Client: Which surface of the target does the binder cover?

Consultant: The target is a Kelch-like protein from Paenibacillus albidus. The binder lies across its N-terminal segment, a neighbouring aromatic loop and a largely hydrophobic patch of strands. All structures and binding effects here are computed, so they may be mistaken.

Client: The target sequence is: MSKYLMDQTTASFNGEIYLFGGLSFTDRYVSYNNVYEYDPISDTWAEKNKVDRNVHVATVVTYNNNIYLVGGRVFSNGSIYSYDTLRVYNPANDTWDTRARMNYTRGGPAVGVVNDRIYAVGGVGPTTETNSTEFYNPLLDKWETYSNLNEARSGTSTLTNSDLIFKLSL

My starting design, a 74-residue minibinder, is: MKLNVKVVTLVLEIIDPDGEKLIVKALVLIKGDKFKILNIGPAEELSPYIQRPFSESEEAQIEKQVKEYVKKIN

Here is the predicted structure of the unmutated complex.
Amino acid sequence: MSKYLMDQTTASFNGEIYLFGGLSFTDRYVSYNNVYEYDPISDTWAEKNKVDRNVHVATVVTYNNNIYLVGGRVFSNGSIYSYDTLRVYNPANDTWDTRARMNYTRGGPAVGVVNDRIYAVGGVGPTTETNSTEFYNPLLDKWETYSNLNEARSGTSTLTNSDLIFKLSL
Amino acid sequence: MKLNVKVVTLVLEIIDPDGEKLIVKALVLIKGDKFKILNIGPAEELSPYIQRPFSESEEAQIEKQVKEYVKKIN
């Protein structure tokens, strides 16, 4: 694992620490798909099965004993792209699964679990910040756009993406 | 005994070789009173054009600040 990385995604699960992807910057910008697990009891690192795509700045949430990677970006061959993907990692058996794509590409969205739905708010789209919110229904394997008409009717929104997740969690 | 393990991102200010202030992030694994710096990089998009390793002086500044942080929380 390179010491010179940025935007590596981290998660904790059952007392172990997981590191996903990241962006190298010292030679050239390139995103990685490596996955590392740290076991603090044995003080050991293990490489786990790789993400199926290079990724940095994905957002994680743990739900139903899985680690969900929501969106992210990739720097490849001089260009940067945002993902609309939902990747699911099962730490118990070291397996990856792909779920339904989001309606929008989102680099670094705000993510939270509310009422058994995974919300993704904002992030960086193809050219600019994405102003939308959507949520994932795990039973249906579908994303639905969250209406923000009440905010539009009240004028310009001043909420940050994290503020929206916090309010929805209340 | 309880293993107190966490991963934190520290936002630090250092002085680059030209004497200018540089904002960096350090991803740090903390295990009790010990730590390991997992990676260091420029802060976000403000530094997408930095394409060099950090200097020995920059890394020393980072390690000193991380060490101070770890002492403070213990």

For the first round, how do Val5 to Ile and Leu38 to Phe in the binder look for binding?

Consultant: Poor; predicted binding deteriorates sharply. In the parent, meaning the best design so far, these strand residues rest on the target's Pro40 and Trp45, respectively. Both replacements are bulkier, but the variant has no reliable placement, so crowding is only a guess.

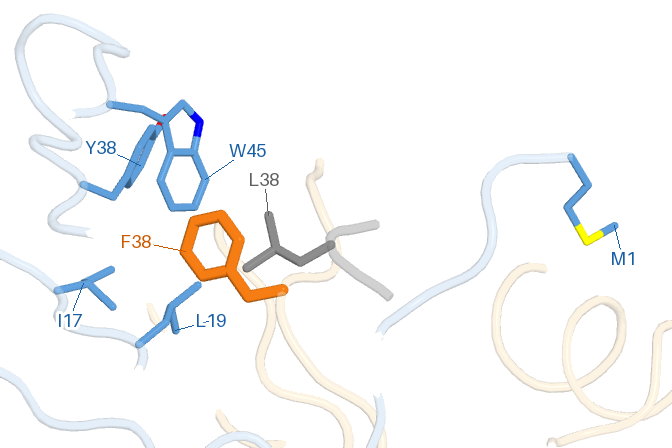
Leu38 to Phe near the target's Tyr38 and Trp45, with the old side chain gray, the new one orange and target residues blue. The close-ups each come from a single predicted structure, whose polar contacts are dashed; the description keeps to bonds found in a majority of the models.

Client: Is a variant with Leu3 to Tyr and Asn39 to Leu a stronger binder than the parent?

Consultant: No, it is predicted to be far weaker. Leu3 packs against the target's Pro40 and Ile41, while Asn39, in the third strand, hydrogen-bonds to the target's Gln8. A leucine side chain cannot make that bond, which may help explain why no convincing complex forms.

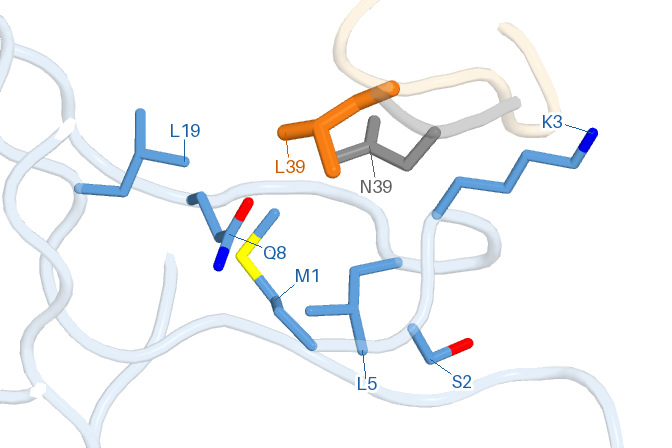
Asn39 to Leu beside the target's Lys3, Leu5 and Gln8.

Client: Do Asn39 to Pro, Gln51 to Phe, Arg52 to Phe and Phe54 to Ala leave affinity intact?

Consultant: No, computed affinity drops steeply, and docking is uncertain. Proline lacks the backbone NH useful in a strand, and alanine removes the ring that lies against the target's Tyr4 and Phe25. The new phenylalanines replace loop residues touching the target's Tyr29 or grazing its Phe25. No one change can be blamed.

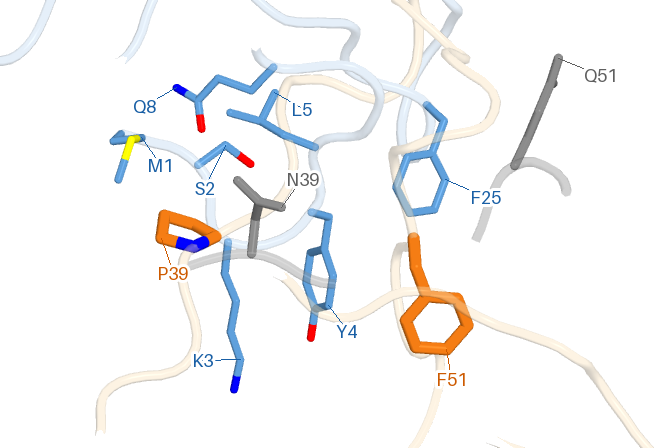
Asn39 to Pro and Gln51 to Phe, laid onto the parent's pose, with the target's Leu5, Gln8 and Phe25.

Client: Do Leu3 to Phe, Val7 to Leu, Leu29 to Val and Ile40 to Val make it stick better?

Consultant: No, they make modelled binding much worse, with no dependable pose. In the parent, these strand residues meet the target's Pro40, Ile17, Tyr38 and Tyr4, respectively. All remain hydrophobic, so I suspect shape matters as well as greasiness.

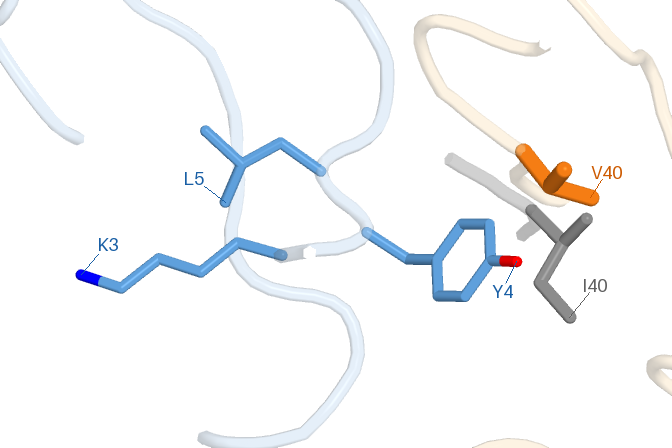
Ile40 to Val beside the target's Lys3, Tyr4 and Leu5.

Client: Should Val5 to Ile, Glu44 to Tyr, Ile50 to Thr and Phe54 to Leu be avoided?

Consultant: As a set, yes; predicted binding drops. The binder shifts, with Thr50 now against the target's Phe25 and Leu54 still on its Tyr4 and Phe25. However, Ile5 only grazes the target's Pro40, and Tyr44 finds no lasting partner. The binder's Ile40 also loses backbone pairing with the target's Lys3, which may outweigh the gains.

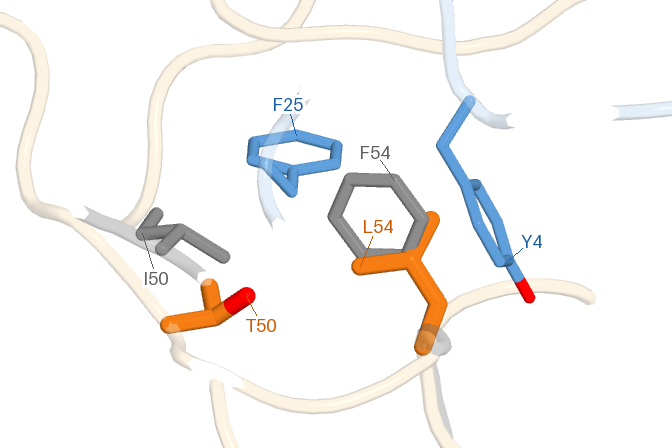
Phe54 to Leu and Ile50 to Thr near the target's Tyr4 and Phe25, with the old binder laid onto the new pose.

Client: How do Leu27 to Ile, Leu29 to Phe, Lys31 to Glu and Tyr49 to Trp look?

Consultant: Poor; expected binding falls a long way, and the placement is unreliable. The second-strand leucines sit on the target's Thr10 and Tyr38. Lys31 donates a hydrogen bond to the backbone of the target's Pro40, which glutamate cannot do. Loop residue Tyr49 has no steady contact to lose, and the cause stays unresolved.

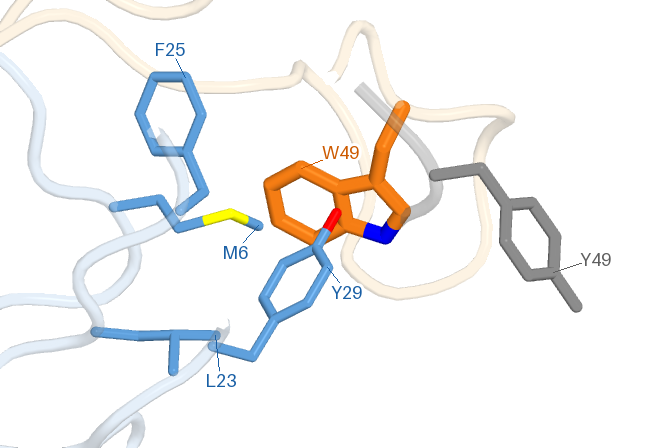
Tyr49 to Trp, laid onto the parent's pose, near the target's Phe25 and Tyr29.

Client: Is the variant with Asn39 to Ser and Gln51 to Asn stronger than the parent?

Consultant: Yes, it is predicted to be stronger and becomes the parent. Ser39 keeps the hydrogen bond to the target's Gln8 and adds another to the backbone of its Leu5. Asn51 leaves the target's Tyr29 and only brushes that loop. A short hydroxyl side chain plausibly suits the space beside the target's backbone, though the changes are not tested separately.

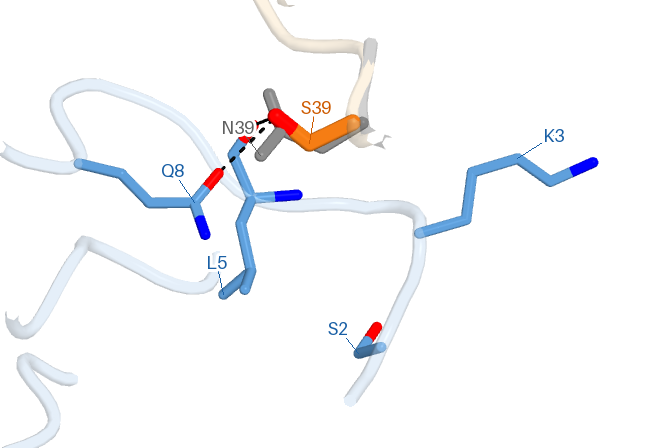
Asn39 to Ser beside the target's Lys3, Leu5 and Gln8.

Client: Do Leu3 to Asn, Ser39 to Gly, Ile50 to Pro and Glu63 to Asp leave affinity intact?

Consultant: No, predicted affinity plunges, with no settled pose. Glycine removes the serine hydroxyl, asparagine puts a polar group where leucine meets the target's Pro40, and proline restricts the loop where Ile50 touches the target's Phe25 and Tyr29. Glu63, in the helix, has no lasting target contact.

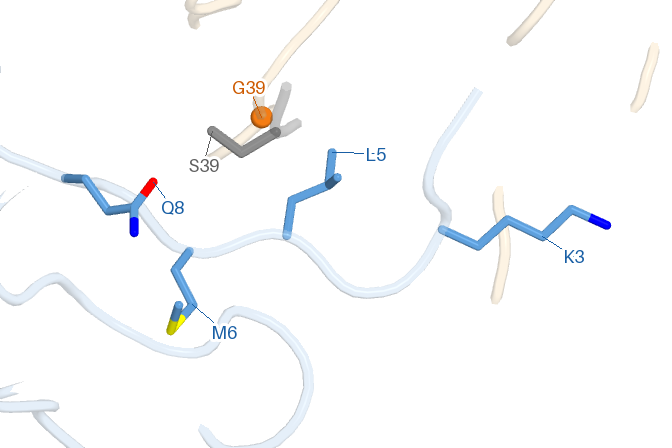
Ser39 to Gly near the target's Leu5 and Gln8.

Client: Would Leu29 to Tyr, Arg52 to Lys, Phe54 to Thr and Glu59 to Asp improve the grip?

Consultant: No, computed binding is much worse, and no trustworthy complex emerges. Glu59 reaches from the helix to form a salt bridge with the target's Lys3 and a hydrogen bond with its Tyr4; aspartate may fall short. Threonine gives up Phe54's aromatic packing, and tyrosine adds bulk against the target's Tyr38. Arg52 has little contact to forfeit.

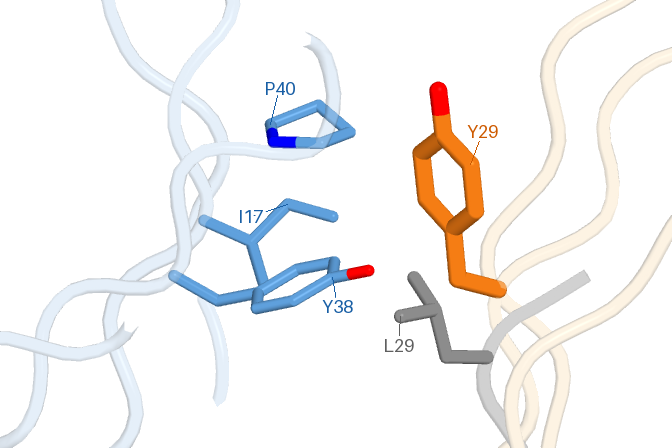
Leu29 to Tyr near the target's Ile17, Tyr38 and Pro40.

Client: Should I avoid Ser39 to Asn with Leu46 to Gly?

Consultant: Yes, modelled binding drops heavily, and the pose is uncertain. Asn39 restores the starting residue, while glycine strips away the loop side chain touching the target's Tyr29 and Phe75. Since the starting design docks with asparagine, lost packing or a floppier loop may contribute.

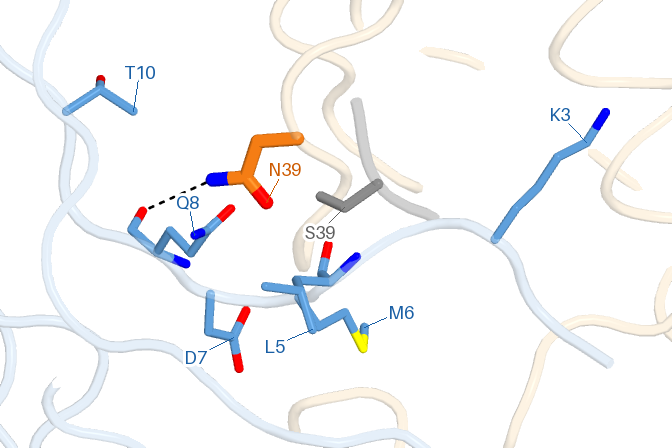
Ser39 to Asn near the target's Leu5 and Gln8.

Client: How do Val5 to Met, Ser39 to Ala, Glu45 to Phe and Leu46 to Asn look?

Consultant: Unfavorable; predicted binding deteriorates. Met5 adds contact with the target's Gly15. Phe45 packs among the target's Leu23, Tyr29, Phe75 and Ile80, replacing glutamate's links to its His56 and Arg73. But Ala39 cannot make serine's hydrogen bonds, and Asn46 only skims the target's Tyr29. The added packing apparently fails to cover the losses.

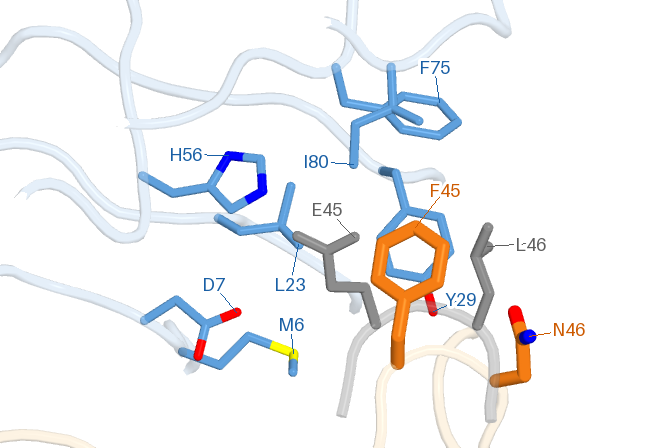
Glu45 to Phe and Leu46 to Asn among the target's Leu23, Tyr29, Phe75 and Ile80.

Client: Is a variant with Leu3 to Asp and Ser39 to Asn stronger than the parent?

Consultant: No, it is expected to be far weaker and has no credible placement. Aspartate brings charge to the nonpolar contact with the target's Pro40, and position 39 returns to the residue that lacked the bond to the target's Leu5 backbone. Either could hurt.

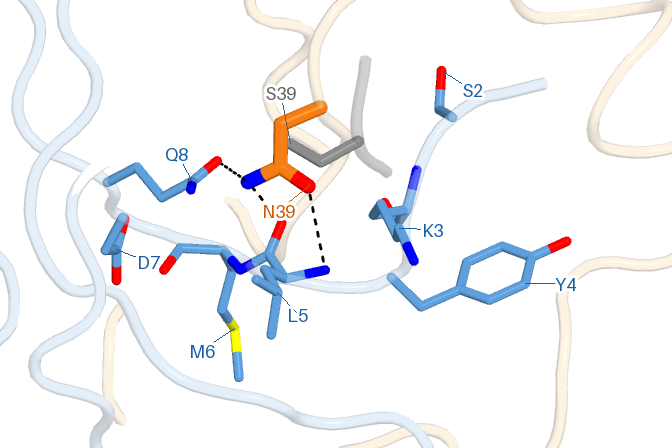
Ser39 to Asn alongside the target's Lys3, Leu5 and Gln8.

Client: Does affinity survive Leu38 to Lys, Ile40 to Asp, Ala43 to Ile and Glu45 to Trp?

Consultant: No, predicted affinity collapses, along with confidence in the pose. Charges replace the hydrophobic side chains lying on the target's Trp45 and Tyr4, and burying charge is generally costly. The loop also gains bulk near the target's Met6 and loses the acid that pairs with its Arg73.

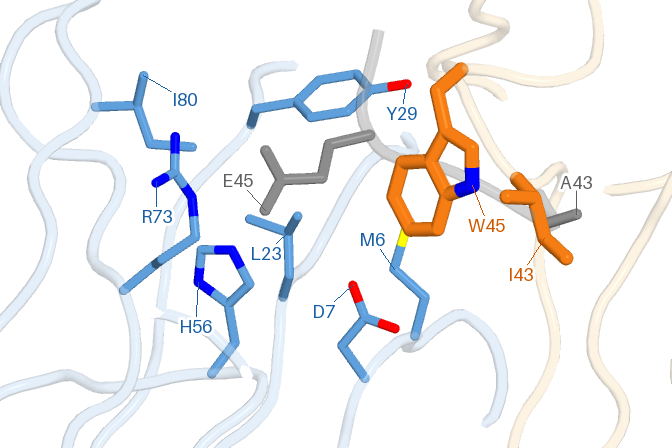
Glu45 to Trp and Ala43 to Ile, laid onto the parent's pose, near the target's Met6, His56 and Arg73.

Client: Do Glu45 to Asn and Phe54 to Leu make the binder stick better?

Consultant: No, modelled binding is much worse, without a reliable pose. Asparagine avoids an awkward like charge near the target's Asp7 but gives up the salt bridge to its Arg73. Leucine offers less surface to the target's Tyr4 and Phe25. Their separate effects are unknown.

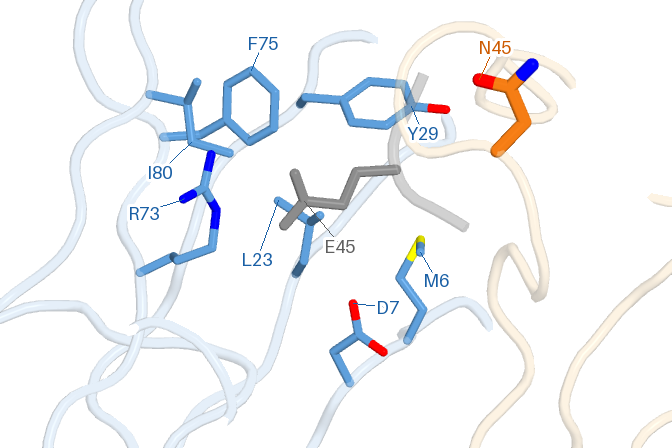
Glu45 to Asn, laid onto the parent's pose, near the target's Asp7 and Arg73.

Client: Should Lys31 to Met, Leu38 to Phe, Glu44 to Ile and Tyr49 to Pro be avoided?

Consultant: No, they boost predicted binding, and this becomes the parent. Phe38 extends beyond the target's Trp45 to its Ile17, Leu19 and Tyr38. Met31 trades a hydrogen bond for packing on the target's Pro40. Ile44 settles on the target's Met6 and Tyr29, where glutamate made scant contact, and Pro49 keeps touching that tyrosine.

The binder also shifts: its Met1 and Leu3 pair backbones with the target's Leu170 and Leu168, while its Glu45 lets go of the target's His56 and Arg73. Fuller hydrophobic packing and strand pairing probably share the credit. Phe38 was also in the unsuccessful first round, so context seems to matter.

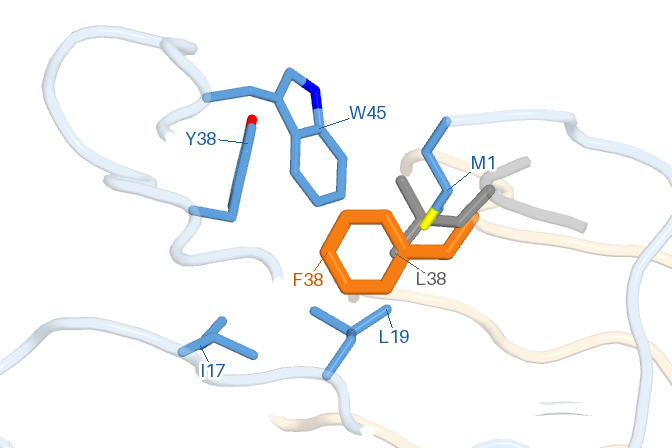
Leu38 to Phe among the target's Ile17, Leu19, Tyr38 and Trp45.

Client: How do Ile40 to Trp, Gly41 to Thr, Pro42 to Leu and Arg52 to Trp look?

Consultant: Poor; computed binding deteriorates greatly, leaving no convincing complex. Ile40 pairs with the backbone of the target's Lys3, Gly41 lies near its Leu5, and Pro42 rests on its Met6 and Phe25. Enlarging all three may push the strand away. Arg52 bonds to the target's Thr26 through its backbone, so tryptophan's effect there is unclear.

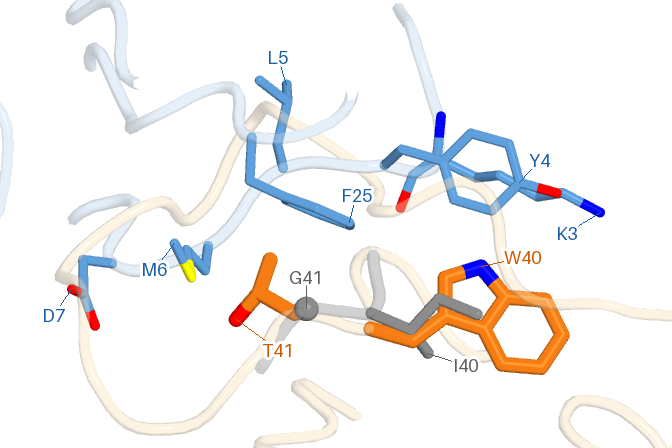
Ile40 to Trp and Gly41 to Thr, laid onto the parent's pose, near the target's Lys3, Tyr4 and Leu5.

Client: Is the variant with Ser39 to Gly and Ile44 to Glu stronger than the parent?

Consultant: No, it is predicted to be weaker. Gly39 loses the hydrogen bonds to the target's Leu5 and Gln8, and Glu44 only grazes its Met6 and Tyr29. The first strand's pairing with the target's Leu168 and Leu170 also goes, suggesting that these sites help hold the wider pose.

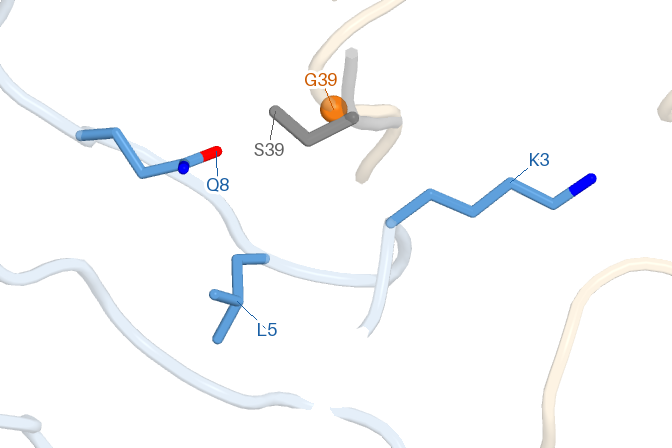
Ser39 to Gly beside the target's Lys3, Leu5 and Gln8.

Client: Do Leu3 to Phe, Pro49 to Ile, Phe54 to Leu and Glu59 to Gln leave affinity intact?

Consultant: No, expected affinity drops sharply. Ile49 still meets the target's Tyr29, but Leu54 loses its Phe25. Gln59 hydrogen-bonds to the target's Lys3 and Tyr4 yet lacks the charge for a salt bridge. Phe3 has no lasting contact, and the first strand's pairing with the target's Phe166, Leu168 and Leu170 disappears. The damage probably adds up across sites.

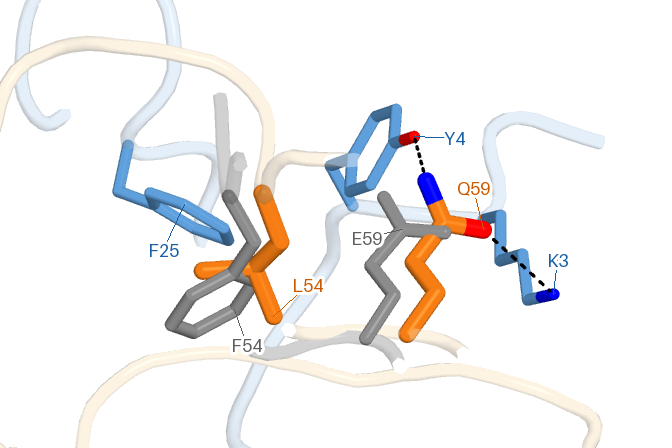
Glu59 to Gln and Phe54 to Leu near the target's Lys3, Tyr4 and Phe25.

Client: Which design is best overall?

Consultant: The one from round fifteen, carrying Lys31 to Met, Leu38 to Phe, Asn39 to Ser, Glu44 to Ile, Tyr49 to Pro and Gln51 to Asn. It is predicted to bind far better than the start, with a confidently modelled interface.

Its sequence is: MKLNVKVVTLVLEIIDPDGEKLIVKALVLIMGDKFKIFSIGPAIELSPPINRPFSESEEAQIEKQVKEYVKKIN

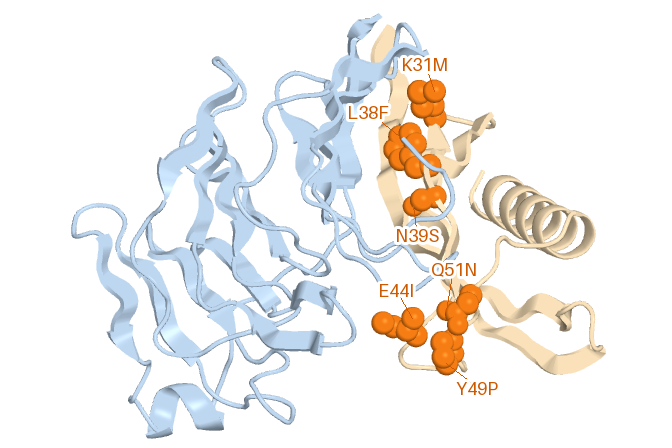
The final complex, with the target pale blue, the binder pale orange and side chains differing from the start as orange spheres.

Client: So what does this target want from a binder?

Consultant: The predictions favor backbone pairing with the target's C-terminal strand, from Leu164 to Leu170, and between the binder's Ile40 and the target's Lys3. They favor an aromatic at binder position 38 for the hydrophobic patch around the target's Trp45, and a small hydrogen-bonding serine at 39 for its Leu5 and Gln8.

Nonpolar side chains suit binder position 31, on the target's Pro40, and positions 44 and 49, on its Tyr29. The binder's Phe54 covers the target's Tyr4 and Phe25, and its Glu59 supplies the negative charge for the target's Lys3.

The predictions discourage removing the hydroxyl at binder position 39, shrinking 54, charging the hydrophobic strand contacts and adding bulk at 40 to 42. Every round combines changes, so these preferences are inferred from groups rather than established residue by residue.